Researcher: The binder covers a face of a Listeria DUF1433 domain-containing protein, made of strands, their loops and neighbouring helices.

The target is MKENDEAKSPTKQEQELITANKEDIELLLRHDFNDIDQVTLTDVEKTPMGYFINGYANGDKELSFSASITNEKFDGSLGLSDKFDSLLKADAGKSLSEIKKERNIK

The starting binder is DSFYVRFEDGEYSGIIKVFVNAELLRDVYSNPNKPFEVDVEIRYADGTIIDTRAEIVLIDGVAFLLIEIDGKIMPVPVKIPRSLLEKILNN

Folding the sequences together gives this model.
Amino acid sequence: MKENDEAKSPTKQEQELITANKEDIELLLRHDFNDIDQVTLTDVEKTPMGYFINGYANGDKELSFSASITNEKFDGSLGLSDKFDSLLKADAGKSLSEIKKERNIK
Amino acid sequence: DSFYVRFEDGEYSGIIKVFVNAELLRDVYSNPNKPFEVDVEIRYADGTIIDTRAEIVLIDGVAFLLIEIDGKIMPVPVKIPRSLLEKILNN
């Protein structure tokens, strides 16, 4: 029995979205929050305006987040549960491009 | 109750703590296309922290946080965390 009965398993196209964007989502999560060990992306929600990739951190489904996808790319917007509050870094909130520049990533 | 929204748009980026309760969220989800005021705490990338009001509105099943930055309204699409939505359903 699936724990997330309301969400379907990802299609091949949805899995490609996850694979293509996971690295950027992880980079942003680890920049903004302390102690992010494991990042699990679980499913994709289609909307009229784009997609959300849902997931959770550290094997903890209450450390849940949703990443906004525009034109098949993570656009830098995340919705996160308040359980992330205790992990928030003082320098959180830099843009994805600024983080990549600081780390010499193109 | 609260959740976080991370945003970026051009030269502005940051993370926002959005303060909600079950009544507000029920109102939002029961009244599509109607904006509701919400208290937020915006932490900009430069470390500036501002406590202010914003609006939240449901459009085509997607929640948008409407934030005023530098005199302009920036709509940020957000997915409200499932655990918070489940709290609403349990009331």

Modeller: All the structures and binding effects here are predicted by computation, not measured. Mutations are always in the binder, and each variant is compared with the current lead, initially the starting design.

Researcher: Binder loop residue Ser13 hydrogen-bonds to the backbone of target Gly93 and Ser95, and Ala45 rests on target Lys94. Ser13 to Leu with Ala45 to Asp: good idea or bad for binding?

Modeller: Bad; predicted binding drops. Leu13 lies against target Gly93 to Ser95, while Asp45 only grazes Gly93. Binder Gly14 also loses its backbone bond to Gly93, so fewer hydrogen bonds may be the cost.

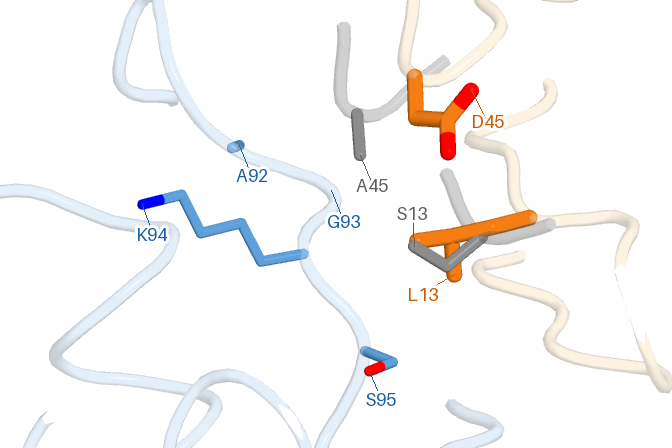
Ser13 to Leu and Ala45 to Asp near target Gly93, Lys94 and Ser95, with old side chains gray, new ones orange and target residues blue. Only one of the repeated predictions is pictured each time, with dashes for its possible hydrogen bonds; the description keeps to bonds found in a majority of the models.

Researcher: Binder Glu8 touches target Gly76 and Ser95 and bonds to Leu96's backbone; binder Phe64 meets target Met49. Is Glu8 to Tyr with Phe64 to Leu an upgrade?

Modeller: No, it's a predicted sideways move, and the lead stays. Tyr8 keeps only Ser95, and Leu64 still meets Met49, suggesting a smaller hydrophobic group can serve there.

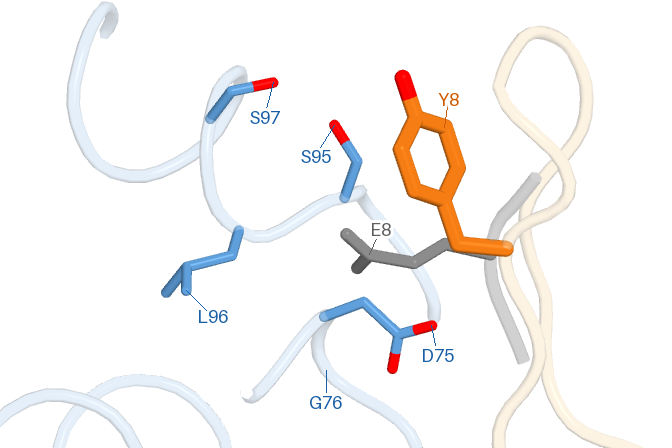
Glu8 to Tyr near target Gly76, Ser95 and Leu96.

Researcher: Back at the binder residues touching target Gly93 to Ser95, what's the outcome of Ser13 to Gln with Ala45 to Asn?

Modeller: A predicted reduction. Gln13 trades its bonds to the target backbone for one to Glu98, and Asn45 makes only glancing contact. Small residues may fit this loop better.

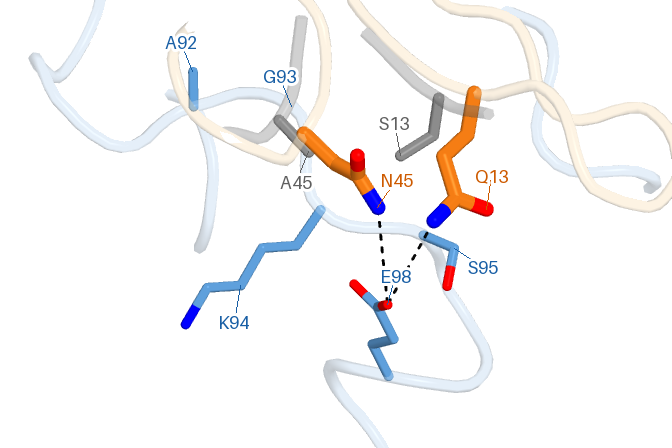
Ser13 to Gln and Ala45 to Asn near target Lys94, Ser95 and Glu98.

Researcher: Glu8 to Arg replaces the partner of target Leu96, and Ser83 to Tyr changes a helix position with no stable target contact. Good or bad?

Modeller: Bad; modelled binding falls sharply. Arg8 finds no lasting partner, Tyr83 meets target Ser81, and binder Asp60 and Val62 lose contacts with target Thr47, Pro48 and Phe52. The binder may sit differently, through either mutation.

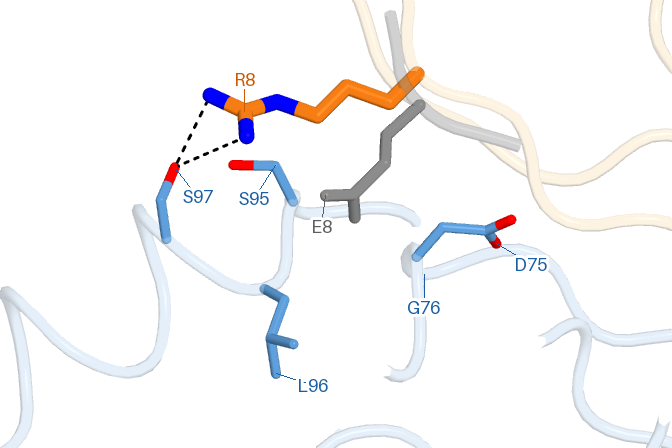
Glu8 to Arg near target Asp75, Ser95 and Leu96.

Researcher: On the binder's first strand, Arg6 forms a salt bridge with target Asp32, lies against Leu28 and Leu78, and bonds to the target backbone. Binder Arg43 skims target Ala90. Is Arg6 to Gly with Arg43 to Lys an upgrade?

Modeller: No, a large predicted downgrade. Gly6 keeps the backbone pairing with target Leu78, and Lys43 bonds to Ala90. Losing arginine's charge and long hydrophobic stem probably outweighs that gain.

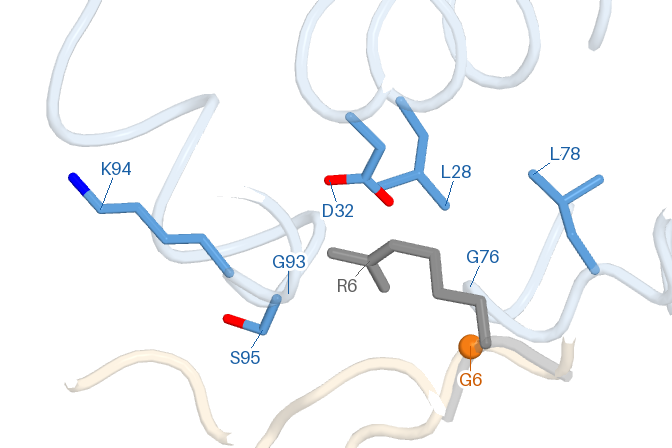
Arg6 to Gly near target Leu28, Asp32 and Leu78.

Researcher: What comes of Glu8 to Leu, beside target Gly76 and Leu96, with Arg82 to Ser, which has no stable target partner?

Modeller: Weaker predicted binding. Leu8 touches target Asp75 but cannot hydrogen-bond to Leu96, and Ser82 stays unengaged. Tyrosine lost that bond without a penalty, so the cause is unclear.

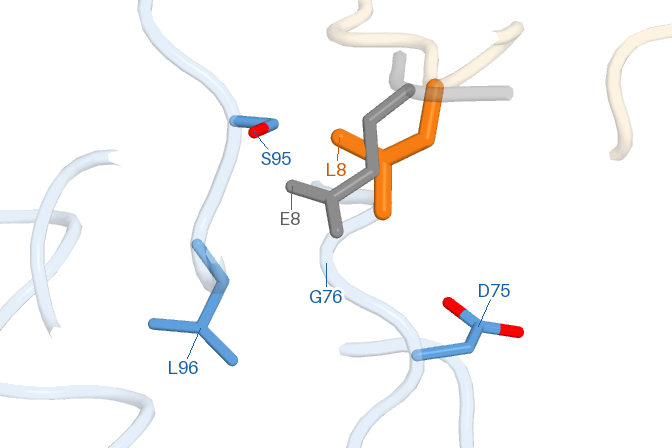
Glu8 to Leu near target Asp75, Gly76 and Leu96.

Researcher: Glu8 to Arg again replaces the Leu96 partner, now with Glu68 to Phe, a strand position with no lasting target contact. Good or bad?

Modeller: Good; predicted affinity rises, and both mutations enter the current lead. Arg8 meets target Asp75, a suitable opposite charge, and binder Asp9 pairs with Asp75's backbone, though Ser13 lets go of Gly93 and Ser95. Phe68 stays unengaged. Arg8 fared very differently alongside Tyr83, so neither mutation earns sole credit.

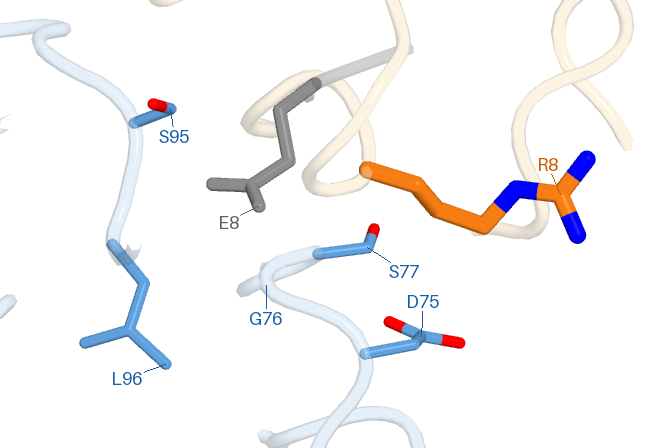
Glu8 to Arg near target Asp75, Gly76 and Ser77.

Researcher: Binder Asp9 also hydrogen-bonds to target Ser95, Leu96 and Ser97, and Ser13 now reaches target Glu98. Is Asp9 to Lys with Ser13 to Pro an upgrade?

Modeller: No, a steep downgrade in the predictions. Neither new residue holds the target, and binder Gly14 loses its bond to target Gly93. Aspartate can accept hydrogen bonds from backbone NH groups; lysine's side chain cannot, which may explain much of this.

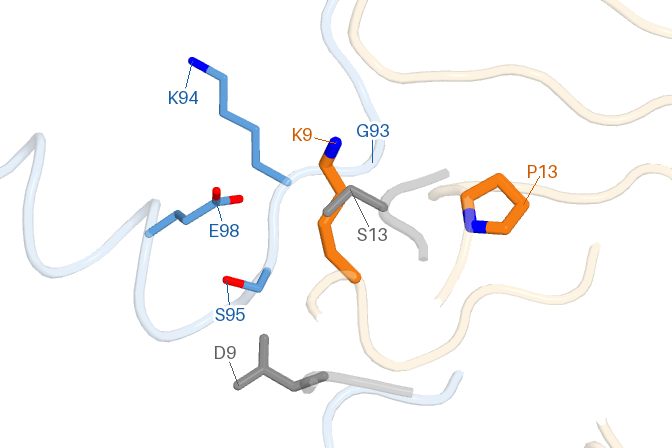
Asp9 to Lys and Ser13 to Pro near target Gly93, Ser95 and Glu98, with the old binder laid onto the new pose.

Researcher: Binder Val5 brushes target Leu78, beside Arg6 and its bridge to Asp32. What's the outcome of Val5 to Ala with Arg6 to Ala?

Modeller: A large predicted reduction. Ala5 still brushes Leu78, and Ala6 retains only backbone bonds, to target Ser77 and Leu78. As with glycine, strand pairing seems unable to make up for the missing arginine.

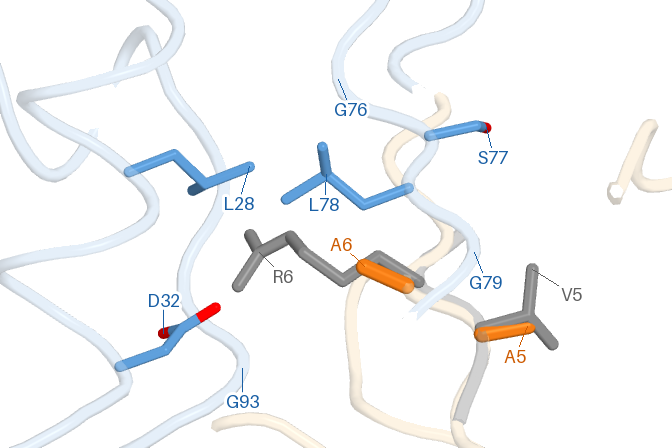
Val5 to Ala and Arg6 to Ala near target Leu28, Asp32 and Leu78.

Researcher: Binder Phe7 skims target Gly76 and Ser77, and Arg43 skims target Leu88. Phe7 to His with Arg43 to Tyr: good or bad?

Modeller: Bad; computed binding drops. Tyr43 settles against Leu88, His7 stays peripheral, and binder Ser2 loses a bond to target Asp82. These modest changes don't clearly explain the drop.

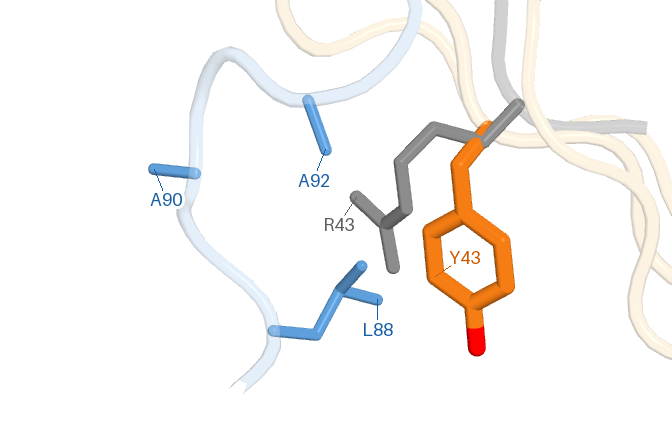
Arg43 to Tyr near target Leu88, Ala90 and Ala92.

Researcher: Is Ser2 to Thr, at that Asp82 bond, with Asp9 to Lys, at the contacts with target Asp75 and Ser95 to Ser97, an upgrade?

Modeller: No, predicted binding is far weaker. Thr2 hardly reaches Asp82, Lys9 again has no partner, and binder Arg8 leaves Asp75. Two large losses sharing Lys9 suggest that Asp9 anchors this loop.

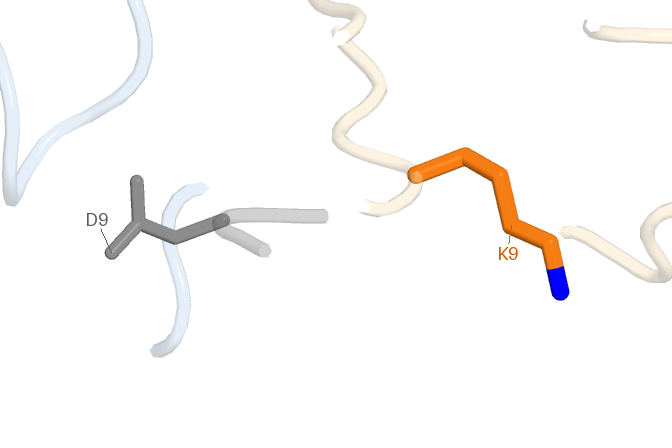
Asp9 to Lys, with the old binder laid onto the new pose and no target residue close enough to draw.

Researcher: Binder Arg6 pairs with target Leu78's backbone, and Ser13 bonds to target Glu98. What comes of Arg6 to Pro with Ser13 to Thr?

Modeller: A large predicted reduction, with no reliable placement of the binder. Proline lacks a backbone NH, so it probably disrupts the strand pairing as well as removing the salt bridge.

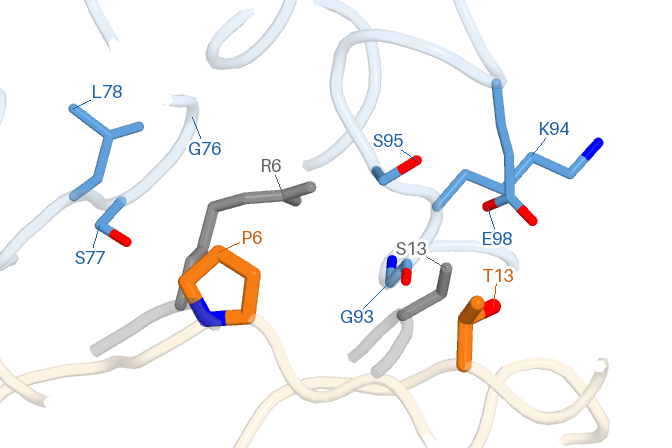
Arg6 to Pro and Ser13 to Thr near target Leu78, Gly93 and Glu98.

Researcher: Arg6 touches target leucines as well as Asp32, while Phe7 only skims the target. Arg6 to Phe with Phe7 to Met: good or bad?

Modeller: Bad; predicted affinity falls steeply. Phe6 nestles among target Leu28, Asp32, Phe33, Leu78 and Leu80, Met7 is unengaged, and the binder shifts. Hydrophobic bulk apparently cannot replace arginine's salt bridge and hydrogen bonds.

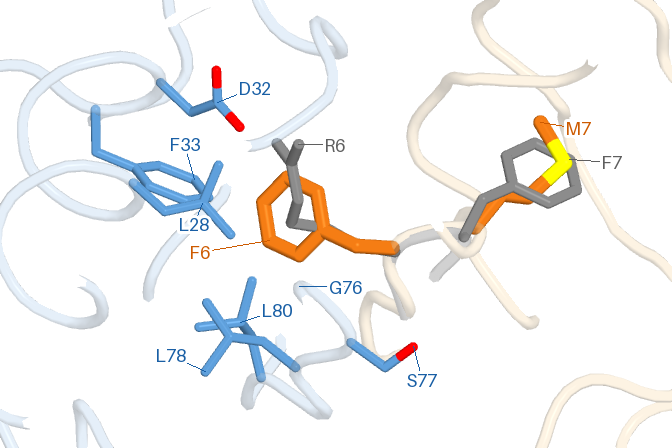
Arg6 to Phe and Phe7 to Met near target Leu28, Asp32, Phe33 and Leu78.

Researcher: Binder Arg8 touches target Asp75, and binder Pro81 rests on target Ser81. Is Arg8 to Tyr with Pro81 to Trp an upgrade?

Modeller: No, a modelled downgrade. Trp81 bonds to target Ser64 and spreads over Phe65 and Gly79 to Ser81. But Tyr8 moves to target Ser95, and binder Asp9 loses its pairing with Asp75, which may outweigh the added surface.

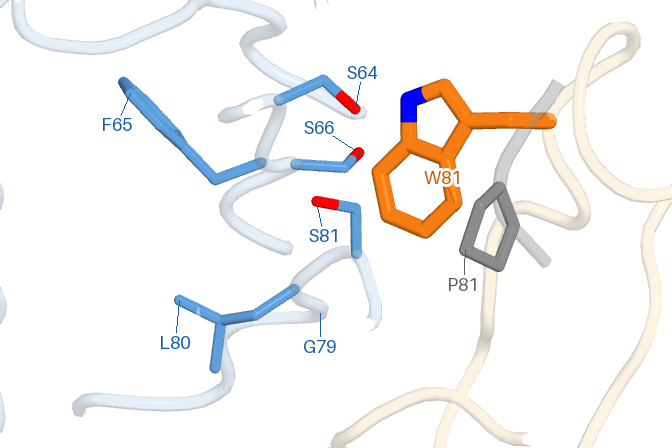
Pro81 to Trp near target Ser64, Phe65, Leu80 and Ser81.

Researcher: What's the outcome of Ser2 to Asn with Arg6 to Pro, replacing the partners of target Asp82 and Asp32?

Modeller: Another large predicted reduction, again without a trustworthy docked structure. Both variants with Pro6 behave this way, which points to a disrupted binder strand.

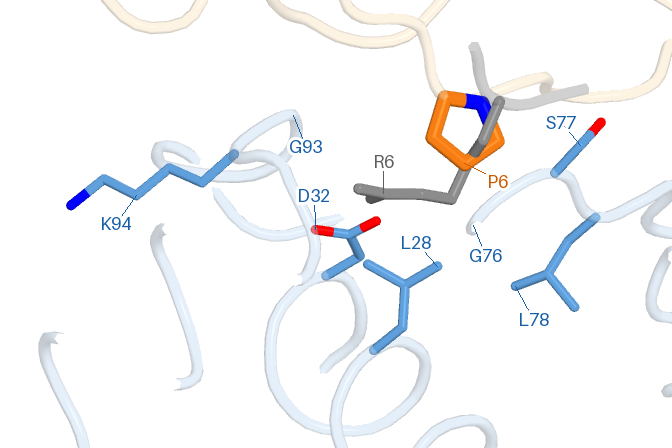
Arg6 to Pro near target Asp32, Ser77 and Leu78.

Researcher: On other binder strands, Val62 touches target Thr47, and Pro77 grazes target Phe52, Ser68 and Ser77. Val62 to Thr with Pro77 to Gln: good or bad?

Modeller: Good; predicted affinity rises, and both join the current lead. Thr62 contacts target Thr47, Pro48 and Phe52. Gln77 lies against target Met49 and Phe52 and hydrogen-bonds to Thr47, Ser68 and Tyr51's backbone. Its amide plausibly satisfies polar groups that proline cannot, though the mutations aren't separated.

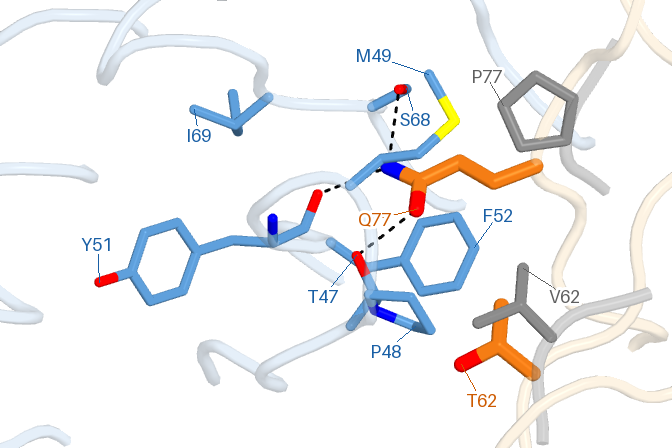
Val62 to Thr and Pro77 to Gln near target Thr47, Tyr51, Phe52 and Ser68.

Researcher: Binder Asp1 sits near the like-charged target Asp82, and Arg8 now forms a salt bridge with target Asp75. Is Asp1 to Gln with Arg8 to Asn an upgrade?

Modeller: No, a predicted downgrade. Gln1 has no partner, and Asn8 turns to target Gly76, Ser95 and Leu96. Losing the bridge and binder Asp9's pairing with Asp75 probably costs more than relieving the repulsion gains.

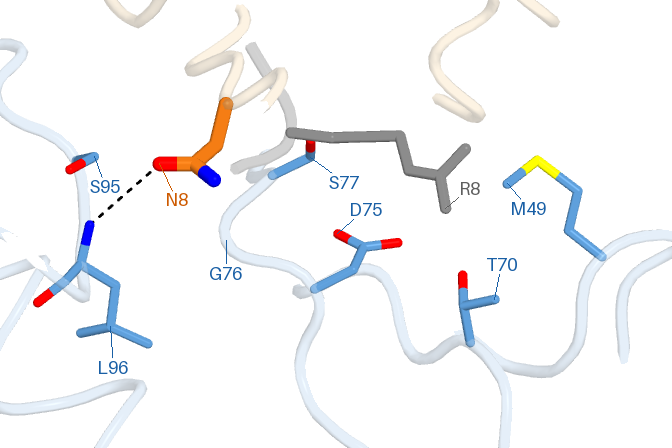
Arg8 to Asn near target Asp75, Gly76, Ser95 and Leu96.

Researcher: Binder Tyr4 pairs with target Leu80, bonds to Asp85 and touches Asp82 and Leu88; Ser13 now just skims target Gly93 to Ser95. What comes of Tyr4 to Trp with Ser13 to Ile?

Modeller: A predicted reduction. Trp4 keeps all but Asp82, and Ile13 meets target Lys94, yet binder Thr62 loses its contacts. The extra bulk may tilt the binder.

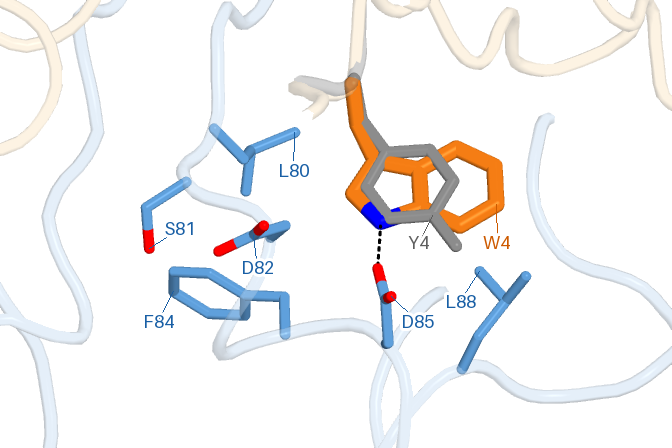
Tyr4 to Trp near target Leu80, Asp82, Asp85 and Leu88.

Researcher: Binder Tyr12 has no stable target contact, and Asp60 brushes target Pro48. Tyr12 to Gly with Asp60 to Ser: good or bad?

Modeller: Bad; predicted binding drops. Both positions stay peripheral, but binder Gln77 loses its bond to target Tyr51 and its packing against Ser68. The effect may be indirect, perhaps through looser loops.

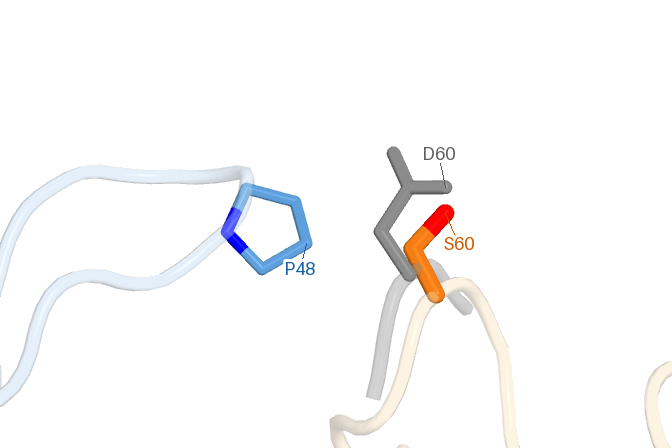
Asp60 to Ser near target Pro48.

Researcher: Which design comes out best?

Modeller: The one carrying Glu8 to Arg, Val62 to Thr, Glu68 to Phe and Pro77 to Gln. It is predicted to bind far better than the start, with a confidently modelled interface.

Its sequence is DSFYVRFRDGEYSGIIKVFVNAELLRDVYSNPNKPFEVDVEIRYADGTIIDTRAEIVLIDGTAFLLIFIDGKIMPVQVKIPRSLLEKILNN

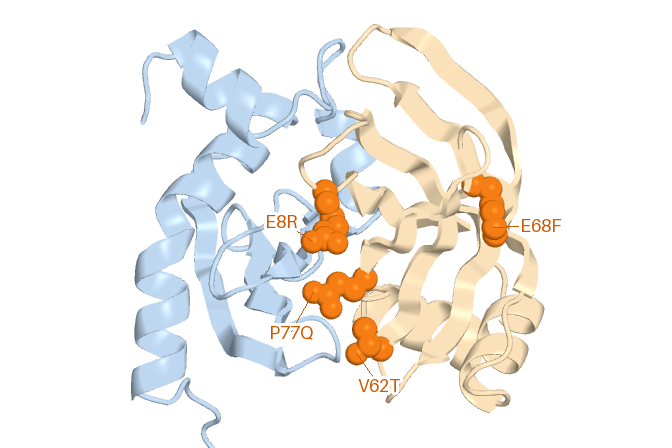
The whole final complex, with the target pale blue, the binder pale orange and side chains that differ from the start as orange spheres.

Researcher: What does this target want from a binder?

Modeller: The predictions favor a strand paired with target Leu78 and Leu80, carrying Tyr4 against Asp85 and Leu88, and Arg6 spanning the leucines to reach Asp32. In the next binder loop, they favor Asp9 accepting bonds from target Leu96 and Ser97, and, in this setting, Arg8 facing Asp75. Around target Thr47 to Phe52, they favor side chains that both pack and offer polar groups, Thr62 and Gln77, with a hydrophobic residue at binder position 64. Binder Lys17 and Lys79 bridge to target Asp85 and Glu45, though neither is varied.

Every variant replacing Arg6 or Asp9 is predicted to bind far more weakly, and every one replacing Ser13 loses ground, always with a second mutation present. The predictions argue against proline at position 6, reversing the charge at position 9, and adding bulk at the expense of existing hydrogen bonds.